Editing a minibinder against a PEP-utilising enzyme mobile domain

A tryptophan sits on a short helix of the target, a PEP-utilising enzyme mobile domain-containing protein, with prolines and isoleucines nearby. An 81-residue helical minibinder was edited against this site. All structures and binding effects described here were predicted by computer, and none was measured in a laboratory.

Target sequence: MVYGFETQKRNIDEGPILQGFPVSPGRVTAPASVILTPGDFEKMMPDTILVCPTIIPAWTPLLAHGKGLVTDIGGVAAHGSIVAREYGIPAVLGTGNGRERIVSGQRVTVDGVDGTVTLAV

Starting binder: GAERLLRRAVRKVARRFGLSEEAEEFIFEQLAALMEDLDDAEFVEEARNIAYIYEPTWSDRRYEAFGEAVLAEYRYLLRNQ

Predicted structure:
């Protein structure tokens, strides 16, 4: 396992569904909070889906108030997969470009069983 | 101490790889906060993931090389203090 750099490369031209690795089961629909760097941490809203490049330990407090997790990189053994399962939130990692396809406030559906993130129009 | 040596290692390697000062500082802060709890693989993983946050355009090999270089420089400085 190579430290969470896996992606589903085919998302660039896909329609309203992003594919990733289904790492924590469940299905949730909620607004997104897109957090790209530490300067964005204060922008995290409660009861939203956290969308970020990857999960490092500094991101863990954000997940405590999140309803779901979507990352650009990461696989089943990545830190984000472990934390998402411990918190019991649906998670799809490794979408490749979630940070570019999702804006804060956008409603998305995370399906941690199928490994999909469905974007609202 | 060890924190000062870590800062030196991170600065040297981050500049060599062309990372911003913001990325350099965040890498140092996270590694300093966690280093007592990280094994070598976790150290490398933490460093490279932060590099990805700030510079998402590198190859996978370059991220790994960055993380390994930070660890190697830090270990070198510890041995030679």

In the starting model, binder F26 on helix 2 and I53 on helix 3 lay against that tryptophan, target W59. Binder Y52 met target P53, D72 and I73, while binder E45, R48 and Y63 reached the target's N-terminal loop. Each mutant was built on the best design so far, called the baseline, and compared with it. Edits always refer to the binder.

Mutant 1. E46M/Y54R was far inferior by the score. On helix 3, binder E46 had only grazed target I56 and P57, whereas Y54 had rested on target T37 and P38. The mutant had no reliable pose. Replacing a ring that lay against proline with a flexible, charged chain may have been costly, but the edits were not tested separately.

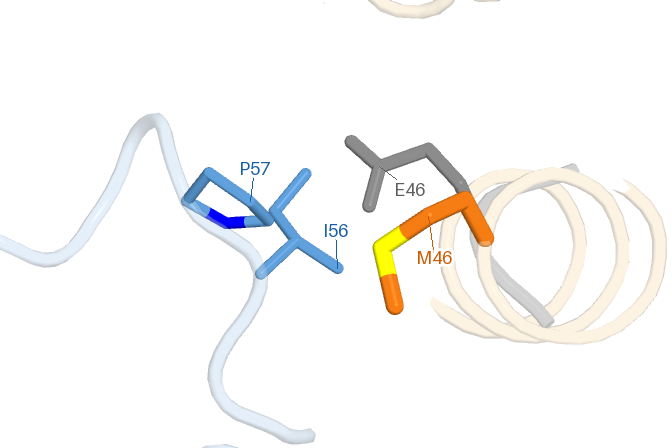
E46M laid onto the earlier design's pose near target I56 and P57, with the old side chain gray, the new one orange and target residues blue. Only one of the repeated predictions is pictured each time, with dashes for its possible hydrogen bonds; the text counts only contacts that most of the models share.

Mutant 2. By the score, A33E/E46M/R48F was superior, and it became the baseline. Binder M46 settled against target I56 and P57, a nonpolar patch that plausibly suits methionine more than glutamate. R48F gave up contact with target F5 and a hydrogen bond to the Y3 backbone, and only brushed target I73. Binder N49 gained a hydrogen bond to target T54, while position 33 stayed off the interface. E46M was evidently tolerable, which cast suspicion on Y54R in mutant 1.

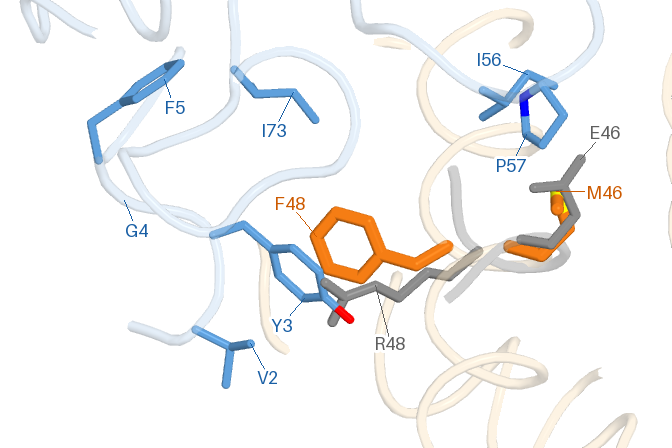
R48F and E46M with target Y3, F5, I56, P57 and I73.

Mutant 3. M46Y/F48E/Y52F, all on helix 3, proved inferior by the score. Binder Y46 kept target P57 but lost I56, and E48 found no steady partner. F52 retained the old ring's neighbours and added target R99, but lacked the hydroxyl that had hydrogen-bonded to target D72. Any of these losses could have contributed.

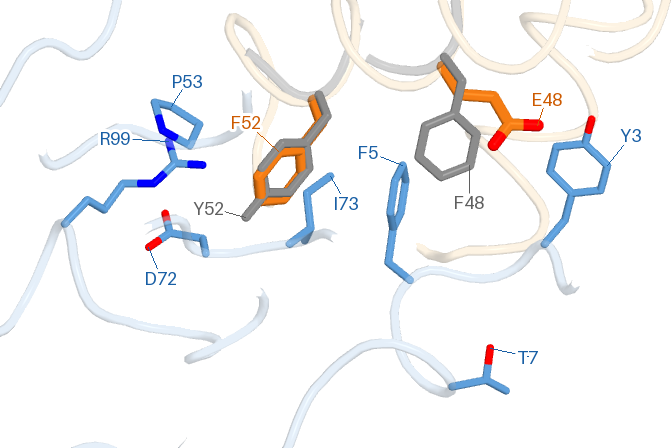
Y52F and F48E with target residues including P53, D72, I73 and R99.

Mutant 4. The score placed I50V/Y52L as far inferior, and no dependable pose emerged. Binder I50 had touched target I56, and Y52 had spanned target P53, D72 and I73. Valine is a carbon shorter than isoleucine, and leucine has neither tyrosine's flat face nor its hydroxyl, so both edits may have loosened the fit.

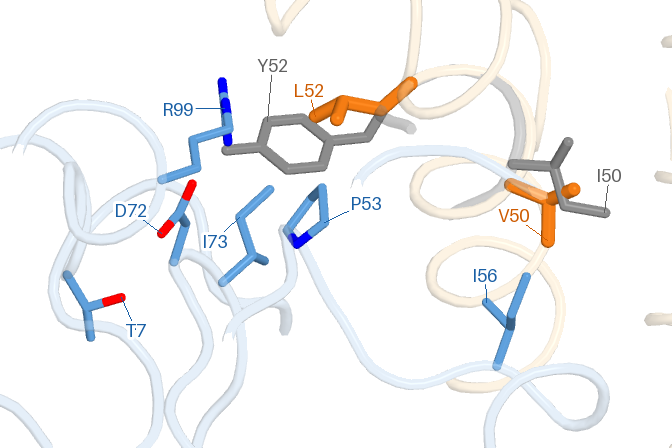
Y52L and I50V with target P53, I56, D72 and I73.

Mutant 5. E45I/F48L/P56L came out far inferior by the score, with its placement uncertain. Binder E45 and F48 had been marginal contacts for target Y3 and I73, while binder P56, in the loop after helix 3, had leaned on target R99. Such modest contacts hardly explain the result, though removing proline could have relaxed the loop's shape.

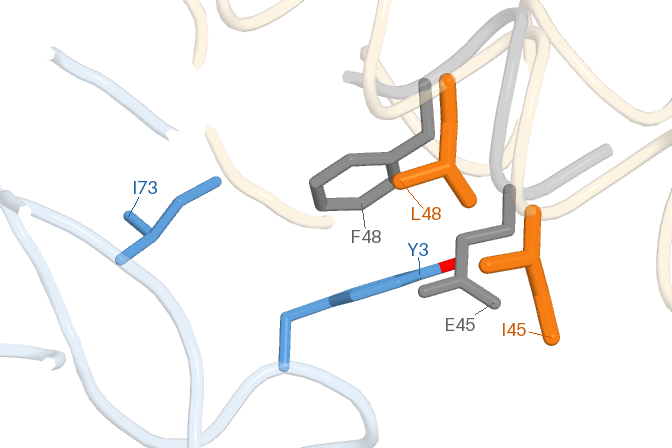
E45I and F48L laid onto the earlier design's pose near target Y3 and I73.

Mutant 6. Y52S/D60L was also far inferior by the score and could not be placed with confidence. Binder D60, on helix 4, had held no steady contact. Serine keeps a hydroxyl but is probably too short to cover target P53 and I73 or reach D72. Together with mutant 4, this hinted that binder position 52 needs a ring.

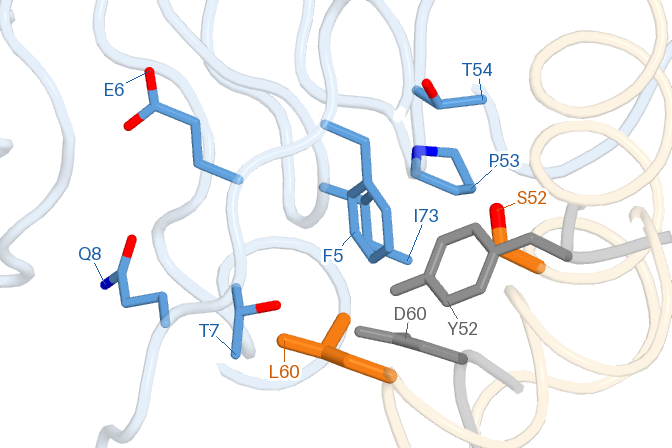
Y52S and D60L with target residues including F5, T7, P53 and I73.

Mutant 7. For L34M/I50G, the score was inferior. Binder M34, on helix 2, touched target P57 just as leucine had. G50 lost target I56, as did binder M46, and new contacts from binder F26 and Q30 did not compensate. Glycine removes a nonpolar side chain and tends to destabilise helices, making it the likelier cause.

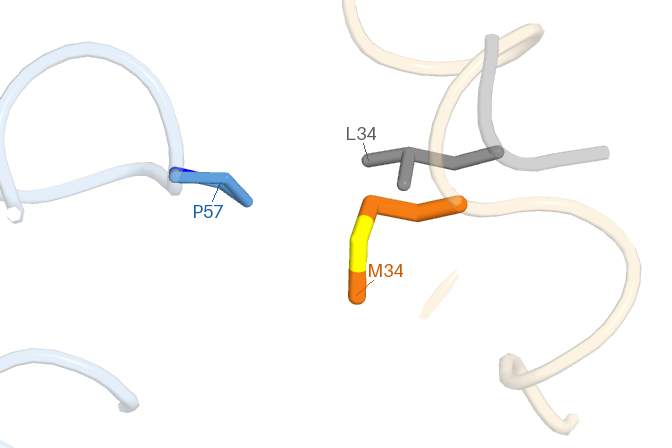
L34M beside target P57.

Mutant 8. F26I/I53M was far inferior by the score, leaving no trustworthy pose. Binder F26 had covered target P38, I56 and W59, and binder I53 had nestled among target T37, P53, T54 and W59. Both replacements were hydrophobic, suggesting that shape matters around the tryptophan as well as greasiness.

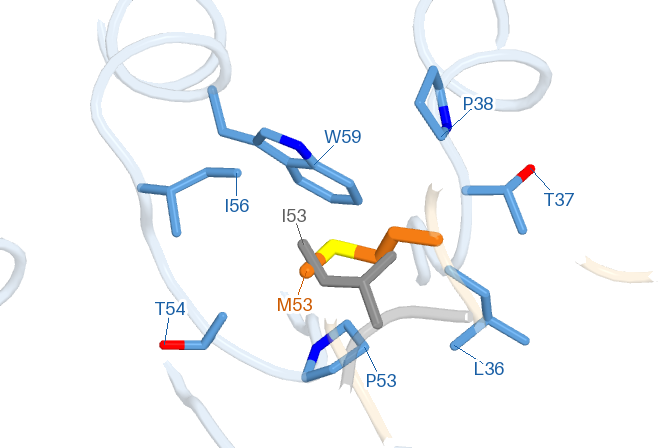
I53M among target residues including T37, P53, T54 and W59.

Mutant 9. Judged by the score, L34F/E45D/I53L was far inferior. Again the pose was unresolved. Leucine matches isoleucine in size but branches farther from the backbone, which may fit poorly beside target T54 and W59. The bulkier binder F34 near target P57, or the shorter D45 near target Y3, could also have been responsible.

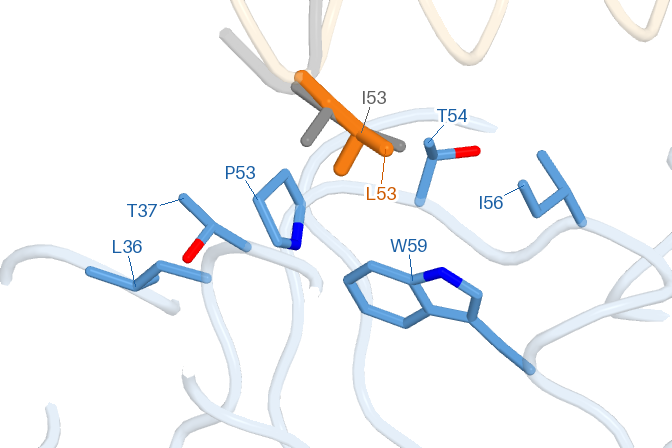
I53L among target residues including T37, P53, T54 and W59.

Mutant 10. E36D/E64N was far superior by the score and was carried forward as the baseline. On helix 4, binder E64 had skimmed target V2 and Y3, whereas N64 lay against target G4 and F5 and hydrogen-bonded to the F5 backbone. A short, neutral amide is well suited to pairing with exposed loop backbone. Binder V44 gained target F5, and binder F48 and D60 gained target E6, although binder N49 lost its hydrogen bond to target T54. Position 36 touched nothing steadily before or after, so E64N was the more plausible driver, though it was not isolated.

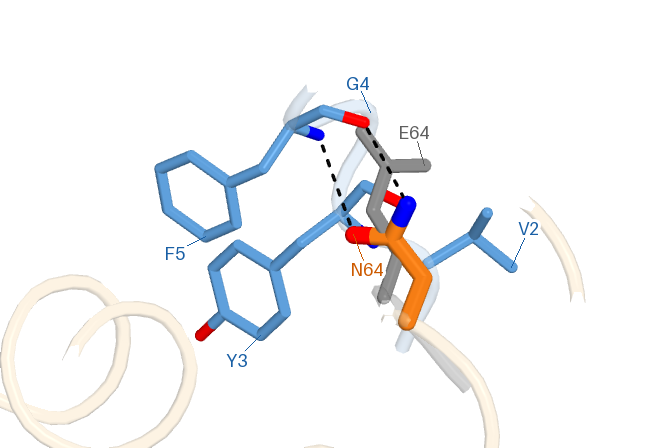
E64N with target V2, Y3, G4 and F5.

Mutant 11. P56G/N64Y scored as far inferior. Binder Y64 made no lasting contact, forfeiting the hydrogen bond to the target F5 backbone, and G56 scarcely reached target R99. The pose moved, and binder A41 and V44 let go of the N-terminal loop. Tyrosine may be too large to sit where asparagine had.

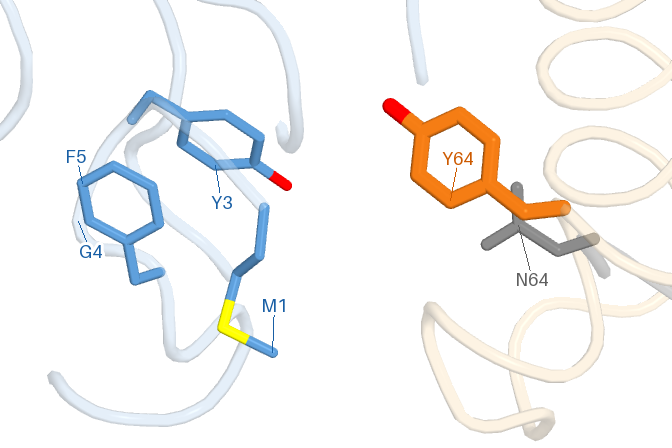
N64Y with target M1, Y3, G4 and F5.

Mutant 12. By the score, L34N/Y63E/N64Y was far inferior. Binder position 34 remained at the fringe of target P57. On helix 4, E63 lost the contact tyrosine had made with target T7, and Y64 again lost target G4 and F5. Binder V44 also parted from target Y3 and F5, consistent with helix 4 helping to hold that loop in place.

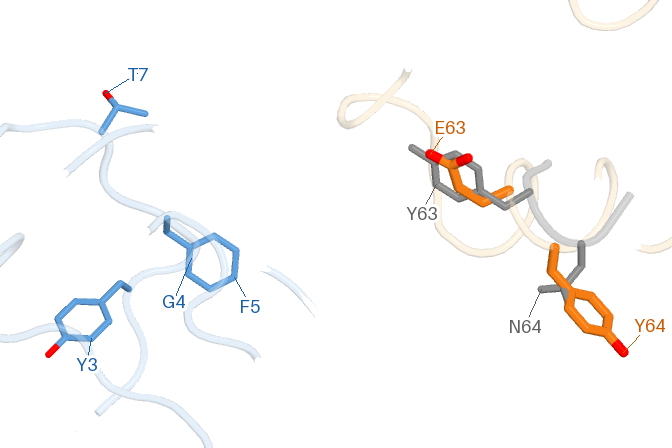
N64Y and Y63E with target Y3, G4, F5 and T7.

Mutant 13. Y63V/L71N, both on helix 4, gave a far inferior score. Binder V63 touched target F5 instead of T7, and N71 lost leucine's faint contact with target Y3. The binder shifted, its Q30 gaining target P57 and A58 while its F26 left target W59. These smaller side chains may have disturbed the binder's own packing.

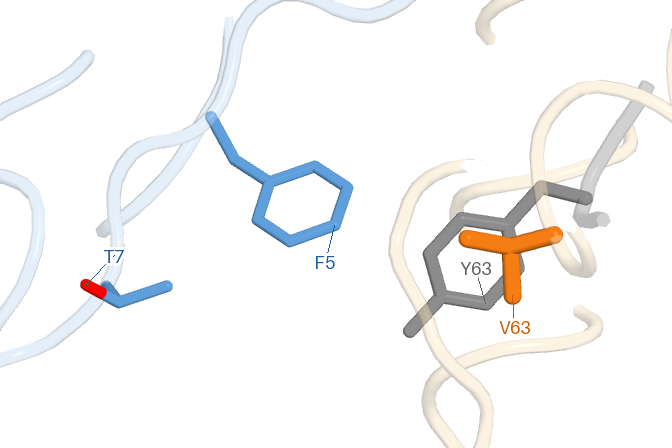
Y63V with target F5 and T7.

Mutant 14. F48L/L71F was far inferior by the score. In this baseline, binder F48 stretched across target F5, E6 and T7, but leucine reached only F5. Binder F71 had no steady partner. Target F5 traded binder V44 and E45 for Y52, D60 and Y63, suggesting that the loop lay differently.

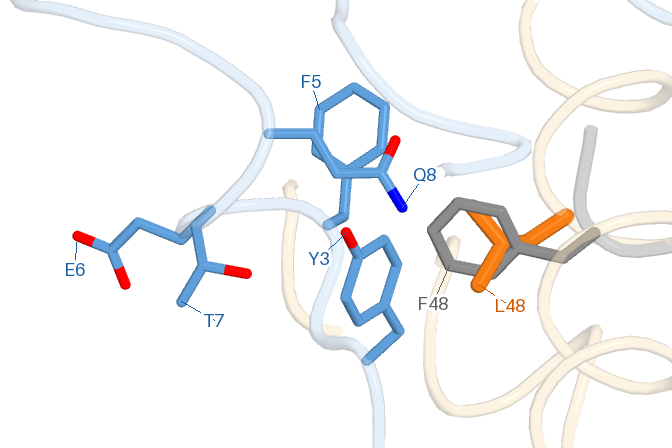
F48L with target Y3, F5, E6, T7 and Q8.

Mutant 15. The score marked E22L/F48Y/L71M as far inferior. Binder Y48 left the loop and merely grazed target I73, and the pose changed. Binder L22 lost a light touch on target T37 and G39, as M71 did on target Y3. The added hydroxyl at position 48 may fit poorly, but mutants 13 to 15 all altered L71, so its role could not be separated.

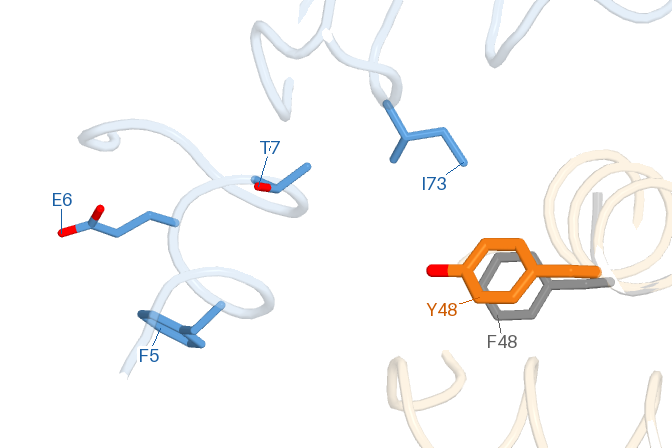
F48Y with target F5, E6, T7 and I73.

Mutant 16. D40V/D60Y/E68I was inferior by the score. Binder D60 had hydrogen-bonded to both the side chain and backbone of target T7, and binder E68 to the backbone of target Y3. Y60 lay against target V2 and F5 instead, V40 and I68 had no steady contacts, and the pose shifted. Added nonpolar surface apparently could not replace those polar anchors.

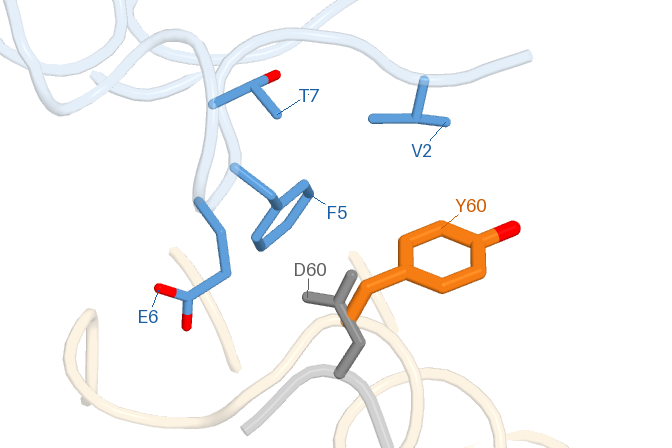
D60Y with target V2, F5, E6 and T7.

The best design overall was mutant 10, which carried A33E/E36D/E46M/R48F/E64N. It was far superior to the start by the score, with a confidently predicted interface.

Final binder: GAERLLRRAVRKVARRFGLSEEAEEFIFEQLAELMDDLDDAEFVEMAFNIAYIYEPTWSDRRYNAFGEAVLAEYRYLLRNQ

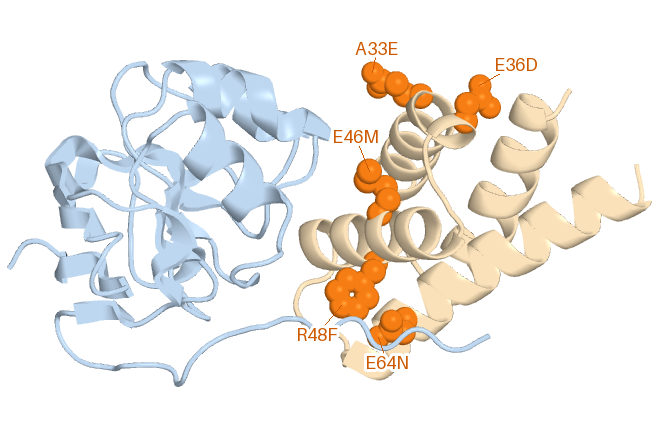
The final complex, with the target pale blue, the binder pale orange and side chains that differ from the start as orange spheres.

The predictions favor a binder that covers two kinds of surface, although every mutant combined edits, so each preference is an inference. The patch around target P38, I56, P57 and W59 wants closely fitted hydrophobic side chains: binder F26, M46, I50, I53 and Y54. Beside it, binder Y52 supplies a ring for target P53 and I73, and binder P56 meets target R99.

The target's N-terminal loop wants a mixture. Binder V44, F48 and Y63 provide packing, while binder D60, N64 and E68 provide hydrogen bonds to target T7, F5 and Y3, respectively. The predictions argue against bulky or greasy replacements for those three polar residues, against shrinking binder I50 or Y52, and against assuming that similar hydrophobic side chains are interchangeable at binder positions 26, 48 and 53.